Side-chain edits in a minibinder against a pyridoxamine 5'-phosphate oxidase family protein

The target, a pyridoxamine 5'-phosphate oxidase family protein from a Dehalococcoidia bacterium: MESNSQRDRPHMPEGYGVGDPQYGFEPVEWTWVVEQMSEARSYWIATNRADGPPHVVPVWGLWLNDQFHFFSDPDSLKDRNIRRDPRTVVHLESGDHVVILEGQMLFHRATAEIVSAYESKYGISFGGELEEVYTLEMSKVIAWTESDFPKTATRWQF

The 83-residue starting binder: MSERERIIREALEFVRREGYGVARFPLPGNLIIQVVRNPDDTATIILIRPRGDAERPIIVATVPADDERRVAEVLRALHHFGD

Modelled complex:
Amino acid sequence: MESNSQRDRPHMPEGYGVGDPQYGFEPVEWTWVVEQMSEARSYWIATNRADGPPHVVPVWGLWLNDQFHFFSDPDSLKDRNIRRDPRTVVHLESGDHVVILEGQMLFHRATAEIVSAYESKYGISFGGELEEVYTLEMSKVIAWTESDFPKTATRWQF
Amino acid sequence: MSERERIIREALEFVRREGYGVARFPLPGNLIIQVVRNPDDTATIILIRPRGDAERPIIVATVPADDERRVAEVLRALHHFGD
């Protein structure tokens, strides 16, 4: 994933210190992103309502092979939103260790690897109704540590 | 306290009771959380959506009844499933 992306600074208004020579640049490494995404057990997902306002809810999710996957209730608002407009944002719960994924959700049949890893992560079994999964095709990742935001703010573009 | 937090508390209190039992907690979206307190001191937490005359499980977790952190984690995730 990292070899297929361009790492740089996120665009920020002046005064936030990003790009200011006095603070320097100490980028977050992709391996740190992998660690944060793998360790988290709940994630926030933002989807687009038909009438404009965002819909933001927590989900269980799986980080596997540098991709984010989640199973959705087909009757839920988030699923209806994604089916209409697959552009989504997924981010960690923390405001201190920040990872933000932007991209489009791809709906597909879950592989045995995804199912097994998800069931193992959460200690659950599926009853057979959920055969498909969403996988985020990322276009941009933004990450930082809040304690050192001006130096650590990092963007990957895919 | 929110309705979700109250239901989670009630489910945790239910799981703490020794012996066999079944409790059901209706959720929005025609979903039900069913909690079975098993004689072997586990709890089985099941997410169900009735469709017609059938109740098929969507997600099933069996966890130690005394692992309250794990029980709460499952309950919260299942409450959000239909959001």

The site included target strand residues Arg41, Val57 and Pro58, nearby Trp60, the stretch from Phe71 to Lys78, and a largely looped segment from Tyr122 to Leu130. The binder met it with its third and fourth strands, second helix and C-terminus. All structures and binding outcomes here were computed, and none was measured. Each round was compared with the current lead, initially the starting design.

Round 1 introduced p.Phe81Asn, which was predicted to destabilize the complex severely. In the binder's second helix, Phe81 had rested against target Ser72, Asp73 and Leu130, with its backbone hydrogen-bonded to target Lys78. The variant could not be placed reliably on the target. A small polar amide probably could not replace the ring's broad nonpolar surface.

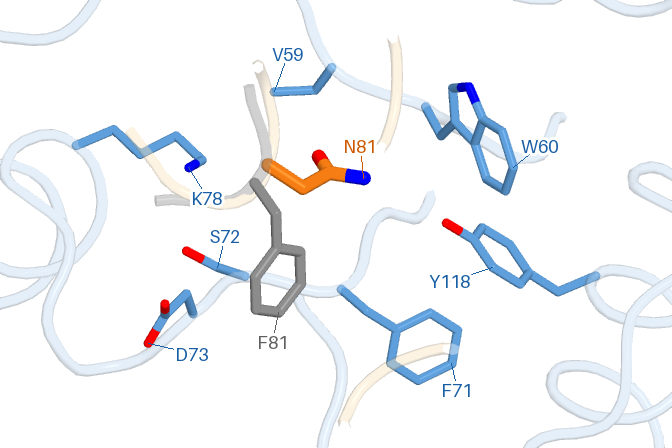
Binder p.Phe81Asn near target Trp60, Phe71, Ser72, Asp73 and Lys78, with the old side chain gray, the new one orange and target residues blue. Each close-up shows one of several predicted models, with close polar atoms joined by dashes; the text goes by what most predictions agree on, which may be fewer bonds.

With p.Leu31Val in round 2, predicted binding was greatly reduced. Binder Leu31, in the second strand, had only grazed target Asp73, yet the valine variant had no dependable binding geometry. So faint a contact did not explain the loss, though the shorter, branched side chain may have disturbed the binder's own packing.

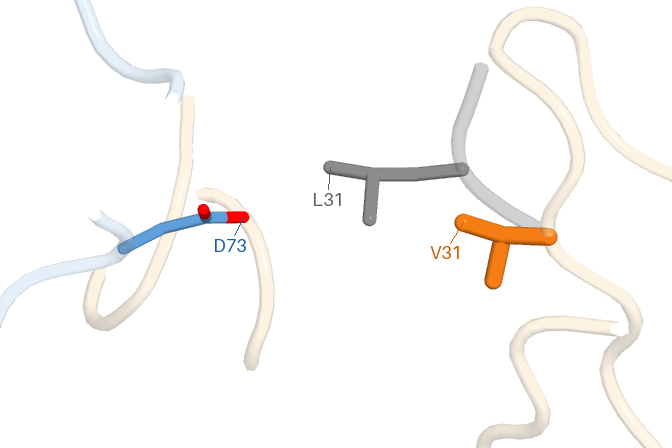
Binder p.Leu31Val beside target Asp73.

The round 3 edit, p.Ala61Val, was expected to hurt. On the fourth strand, binder Ala61 had brushed target Gly123 and Ile124, whereas valine pressed against Ile124. The firmer contact brought no benefit, perhaps because the extra bulk shifted the strand relative to the target loop.

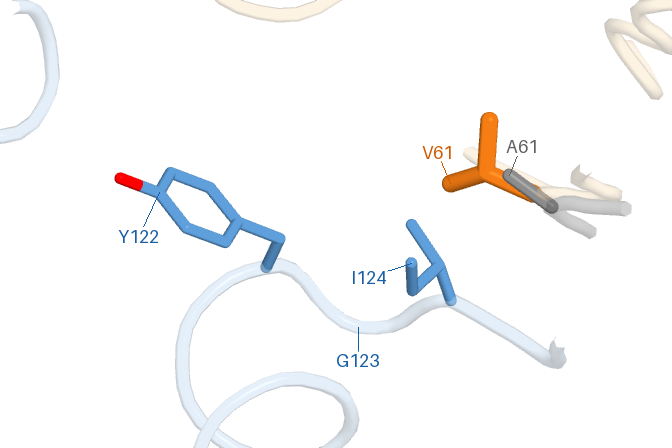
Binder p.Ala61Val with target Tyr122, Gly123 and Ile124.

Round 4 tested p.Phe81Leu, and it was predicted to be strongly deleterious. The ring's contacts with target Ser72, Asp73 and Leu130 gave way to an uncertain pose. Since leucine is hydrophobic and fared poorly just as asparagine had, the position seemed to need the size or flat shape of phenylalanine.

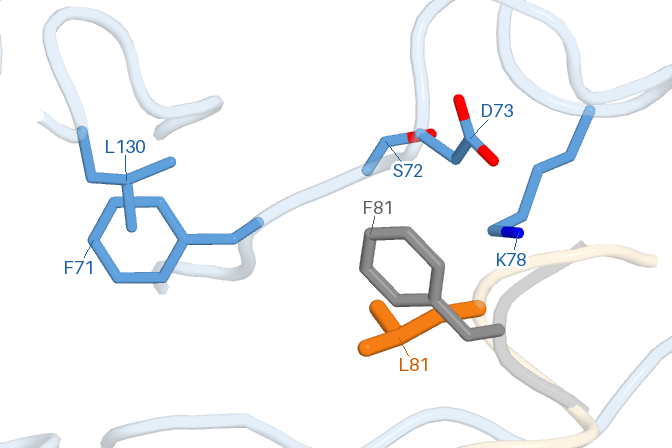
Binder p.Phe81Leu among target Phe71, Ser72, Asp73, Lys78 and Leu130.

In round 5, p.Ala61Gly sharply reduced predicted binding. Removing the binder methyl group near target Gly123 and Ile124 left no trustworthy model of the complex. Glycine makes a backbone more flexible and may have loosened the strand. Together with the valine result, this suggested that alanine supplied enough structure without crowding.

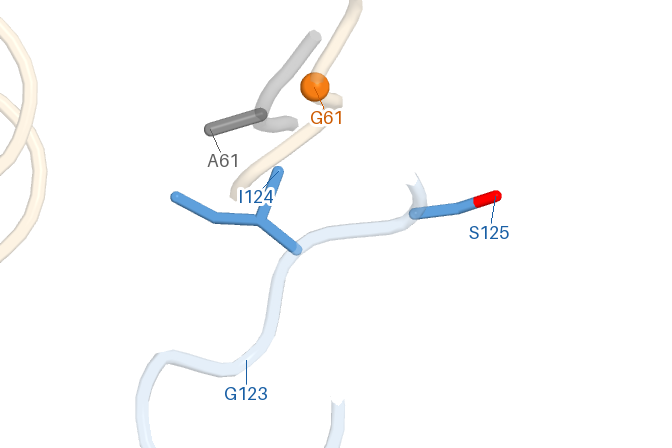
Binder p.Ala61Gly alongside target Gly123, Ile124 and Ser125.

Round 6 combined p.Ile58Leu, p.Arg70Asp and p.Glu73Leu, a set predicted to destabilize the complex badly. Binder Ile58 had shared a backbone hydrogen bond with target Gly127 and leaned on Leu130. In the second helix, binder Arg70 had bonded to the backbone of target Tyr122, and binder Glu73 had formed a salt bridge with target Arg41. The variant's placement was unresolved. Losing those polar side-chain interactions was a plausible cause, but no single edit could be blamed.

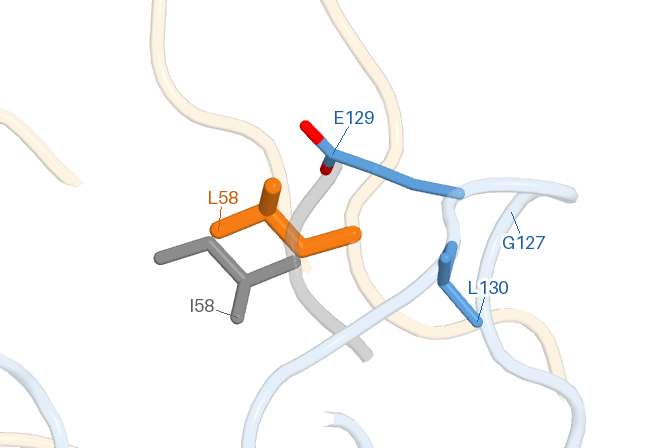
Binder p.Ile58Leu near target Gly127, Glu129 and Leu130.

Predicted binding was improved by p.Val60Ile in round 7. Both residues held the same backbone hydrogen bond between the binder's fourth strand and target Ser125, so the contacts did not account for the gain. Isoleucine keeps valine's strand-favoring beta branch and adds a carbon, which may have steadied the strand. This variant became the current lead.

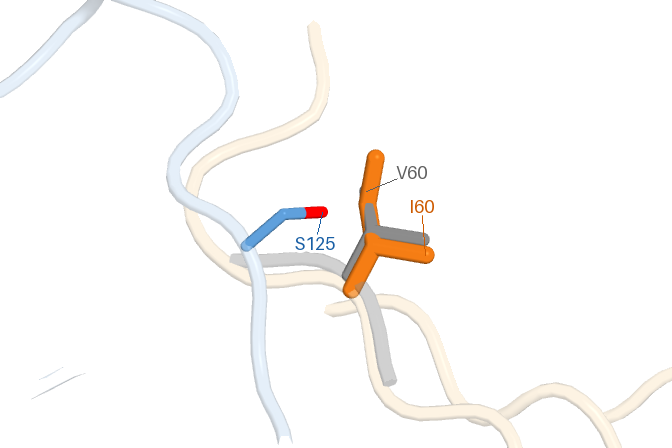
Binder p.Val60Ile next to target Ser125.

Round 8 brought p.Ala77Leu, which was predicted to be deleterious. Like the alanine, the binder's new leucine lay against target Trp60. Elsewhere, binder Glu73 gained contact with Trp60 and binder Ala61 with target Ile124. More contact did not mean a better fit, and the larger side chain may have forced the helix to sit differently over the indole ring.

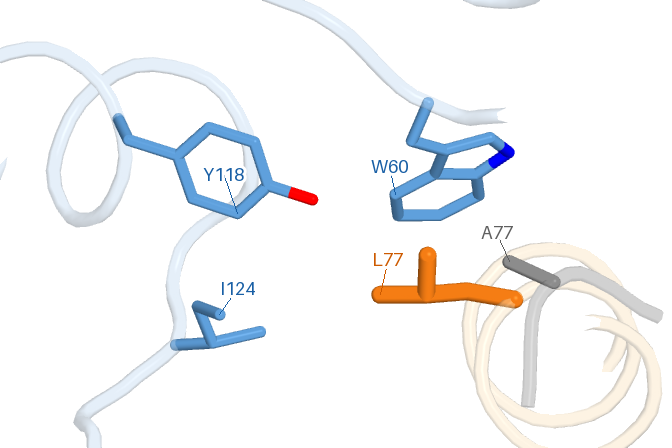
Binder p.Ala77Leu with target Trp60, Tyr118 and Ile124.

For round 9, p.Ile60Phe, p.Glu73Arg and p.His80Phe together were expected to hurt considerably. The original binder residues had provided, respectively, the backbone bond to target Ser125, the salt bridge to Arg41 and a contact with Pro58. No clear arrangement replaced them. Putting a positive charge opposite target Arg41 was one likely problem, although either new ring could also have contributed.

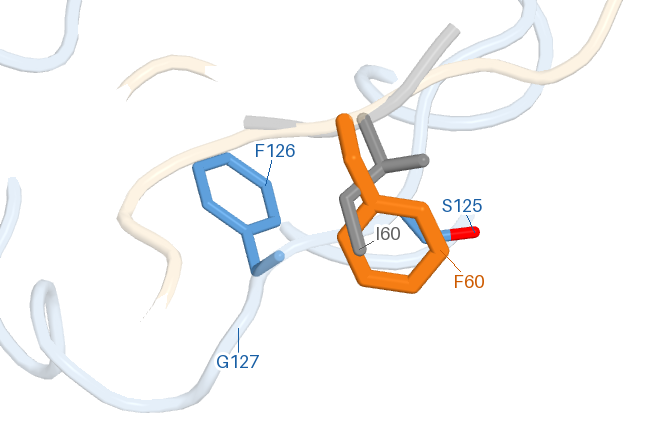
Binder p.Ile60Phe beside target Ser125, Phe126 and Gly127.

Round 10 made the single edit p.Arg70Gln, and predicted binding was much reduced. Binder Arg70 had sat close to the like charge of target Arg41, but had also hydrogen-bonded to the backbone of target Tyr122. Glutamine removed the apparent repulsion, yet the complex no longer modelled convincingly. Arginine's reach and hydrogen bonding probably outweighed the cost of its charge.

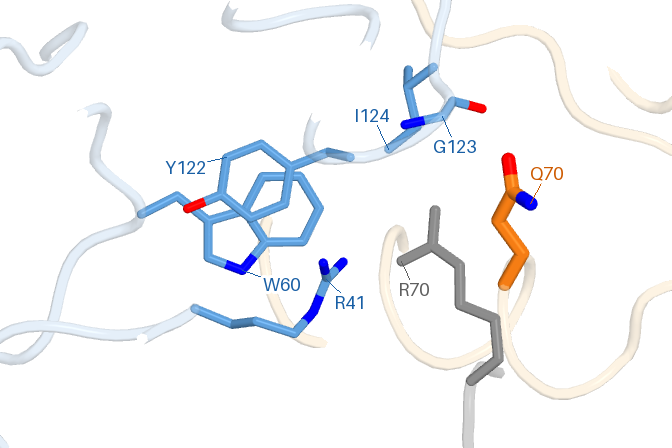
Binder p.Arg70Gln among target Arg41, Trp60, Tyr122, Gly123 and Ile124.

The round 11 edits, p.Ile60Leu, p.Glu73Lys and p.Val74Ala, were jointly predicted to be highly deleterious. Binder Ile60 had paired with target Ser125, binder Glu73 with target Arg41, and binder Val74 had just reached target Trp60. The variant lacked a reliable pose. Charge reversal facing Arg41 was again a suspect, but its effect could not be separated from losing the strand's beta branch or shortening the valine.

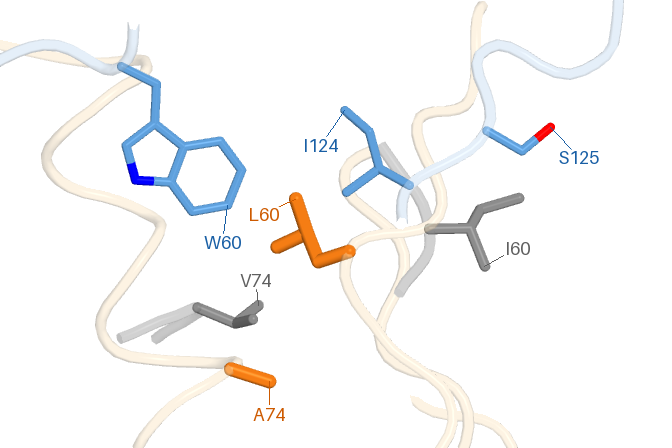
Binder p.Ile60Leu and p.Val74Ala with target Trp60, Ile124 and Ser125.

In round 12, p.His80Asn was predicted to stabilize the complex. Near the end of the second helix, binder His80 had rested on target Pro58, while Asn80 instead made a hydrogen bond from its backbone to target Lys78. The smaller side chain may have let the helix end settle nearer the lysine. The edit joined Ile60 in the current lead.

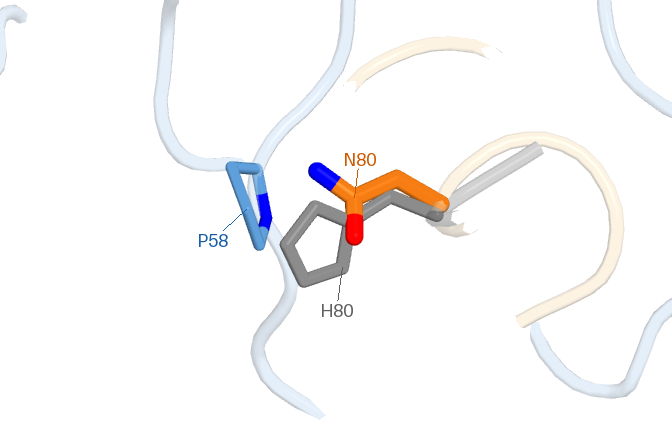
Binder p.His80Asn near target Pro58.

Round 13 tried p.Asp83Arg, which was expected to hurt. The binder's terminal aspartate had contacted target Val57 and made backbone hydrogen bonds with target Leu77 and Lys78. Arginine kept these and added a bond from its backbone to target Ser76. However, binder Arg51 and Arg56 both lost salt bridges to target Glu129, which may have outweighed the local gain.

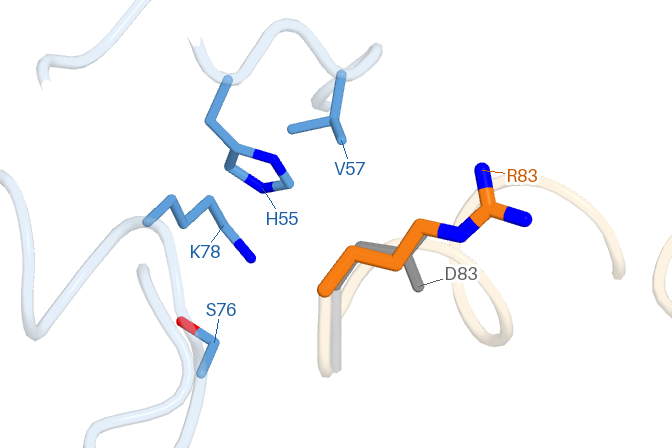
Binder p.Asp83Arg with target His55, Val57, Ser76 and Lys78.

The edit in round 14, p.Pro50Val, was predicted to be beneficial. Neither residue at this third-strand position touched the target consistently, and binder Arg51 lost its salt bridge to target Glu129, so the contacts offered no explanation. Valine suits a strand and has the backbone NH that proline lacks, so the benefit may have arisen within the binder. Val50 was carried forward in the current lead.

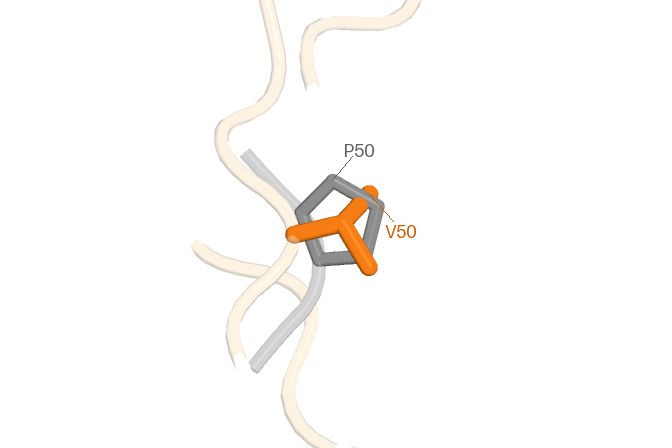
Binder p.Pro50Val, with no target residue close enough to be drawn.

With p.Asp83Leu in round 15, predicted binding was essentially unchanged. Binder Leu83 retained the aspartate's contact with target Val57 and its backbone hydrogen bond to target Lys78, while binder Glu73 lost its close packing with target Arg41. The terminus apparently did not need a negative side chain. The edit was not kept.

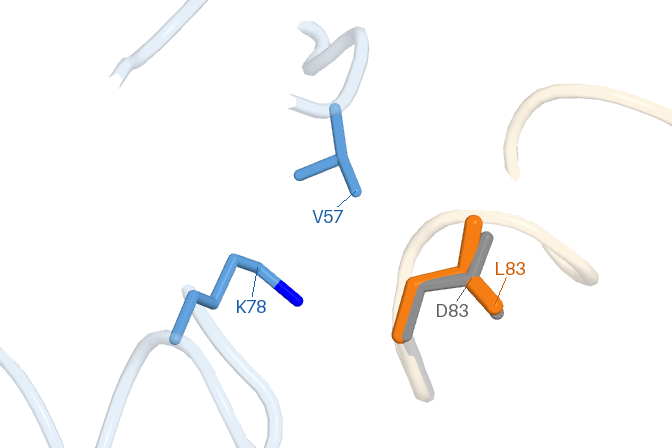
Binder p.Asp83Leu beside target Val57 and Lys78.

Round 16 examined p.Ala77Gly, which was predicted to be about neutral. Contact between this binder position and target Trp60 dwindled, but binder Phe81 reached target Phe71 and the backbone of binder Asn80 picked up a bond to target Lys78 that the current lead no longer showed. These gains may have offset the missing methyl group. The position seemed to tolerate shrinking better than enlargement, and the current lead kept alanine.

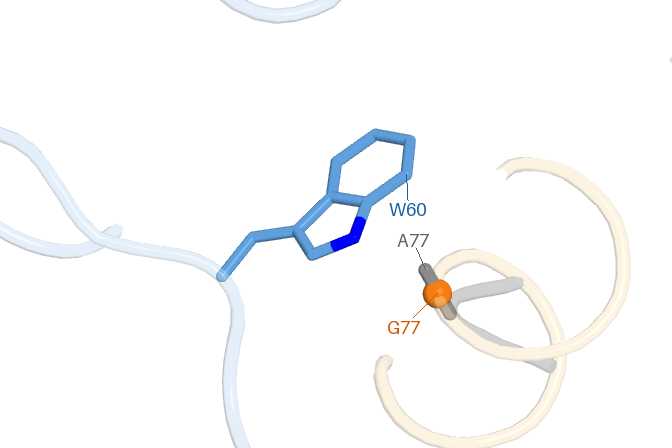
Binder p.Ala77Gly next to target Trp60.

In round 17, p.Arg4Asp, p.Leu78Phe and p.Asp83Arg together were expected to help. Binder position 4, in the first helix, had no lasting target contact before or after. Binder Phe78 reached target Trp60, which the leucine had not steadily done. Binder Arg83 kept the contacts with target Val57 and Lys78 and added backbone hydrogen bonding to Ser76 and Lys78, while binder Asn80 came to rest on target Pro58. Aromatic packing was a plausible source of the gain, especially as Arg83 alone had been unfavorable in an earlier lead, but no edit was isolated in this background. All three entered the current lead.

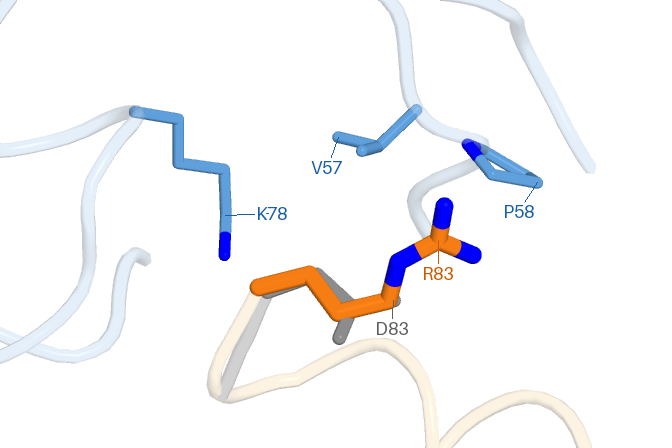
Binder p.Asp83Arg with target Val57, Pro58 and Lys78.

Round 18 applied p.Arg49Tyr, p.Arg56Tyr and p.Asn80Asp, and predicted binding was drastically reduced. Binder Arg49 had formed salt bridges with target Asp73 and Asp75, binder Arg56 had lain against target Glu129, and binder Asn80 against target Pro58. The variant found no well-defined placement. Removing two positive charges and adding a negative one probably suited this acidic part of the target poorly, though the individual effects were unknown.

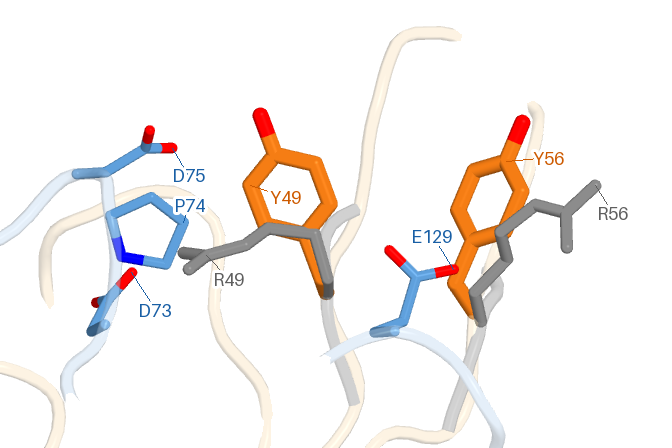
Binder p.Arg49Tyr and p.Arg56Tyr, laid onto the earlier design's pose, near target Asp73, Pro74, Asp75 and Glu129.

The best design overall came from round 17 and carried p.Arg4Asp, p.Pro50Val, p.Val60Ile, p.Leu78Phe, p.His80Asn and p.Asp83Arg. Its interface was modelled with confidence, and its predicted binding was far better than that of the start.

Its sequence: MSEDERIIREALEFVRREGYGVARFPLPGNLIIQVVRNPDDTATIILIRVRGDAERPIIIATVPADDERRVAEVLRAFHNFGR

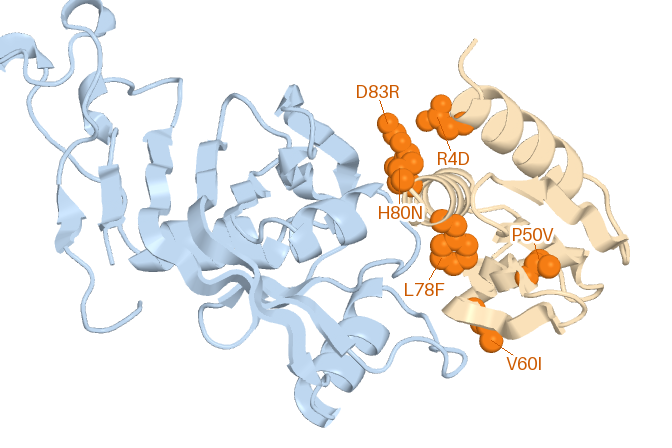
The whole final complex, with the target pale blue, the binder pale orange and side chains that differ from the start as orange spheres.

For this target, the predictions favored a binder strand that hydrogen-bonded through the backbones of Ile58 and Ile60 to target Gly127 and Ser125, with binder Ile59 against target Ile124 and Phe126. Isoleucine was preferred to valine at binder position 60, alanine did best at 61, and valine beat proline at 50. On the helix, they favored Phe81 against target Ser72, Asp73 and Leu130, Arg70 reaching the backbone of target Tyr122, and asparagine over histidine at 80. Target Trp60 was covered by binder Val74, a small residue at 77 and Phe78, the last supported only as part of a combination.

The favored design also matched charges, with binder Arg49 and Arg51 at the target's Asp73 and Asp75 patch, binder Arg56 by target Glu129 and binder Glu73 opposite target Arg41, although these residues were never edited singly. Binder position 83 kept its backbone bond to target Lys78 with acidic, hydrophobic or basic side chains. The predictions argued against smaller replacements for binder Phe81, Arg70 or Leu31, added bulk at 61 or 77, glycine at 61, and combinations that removed the matched charges.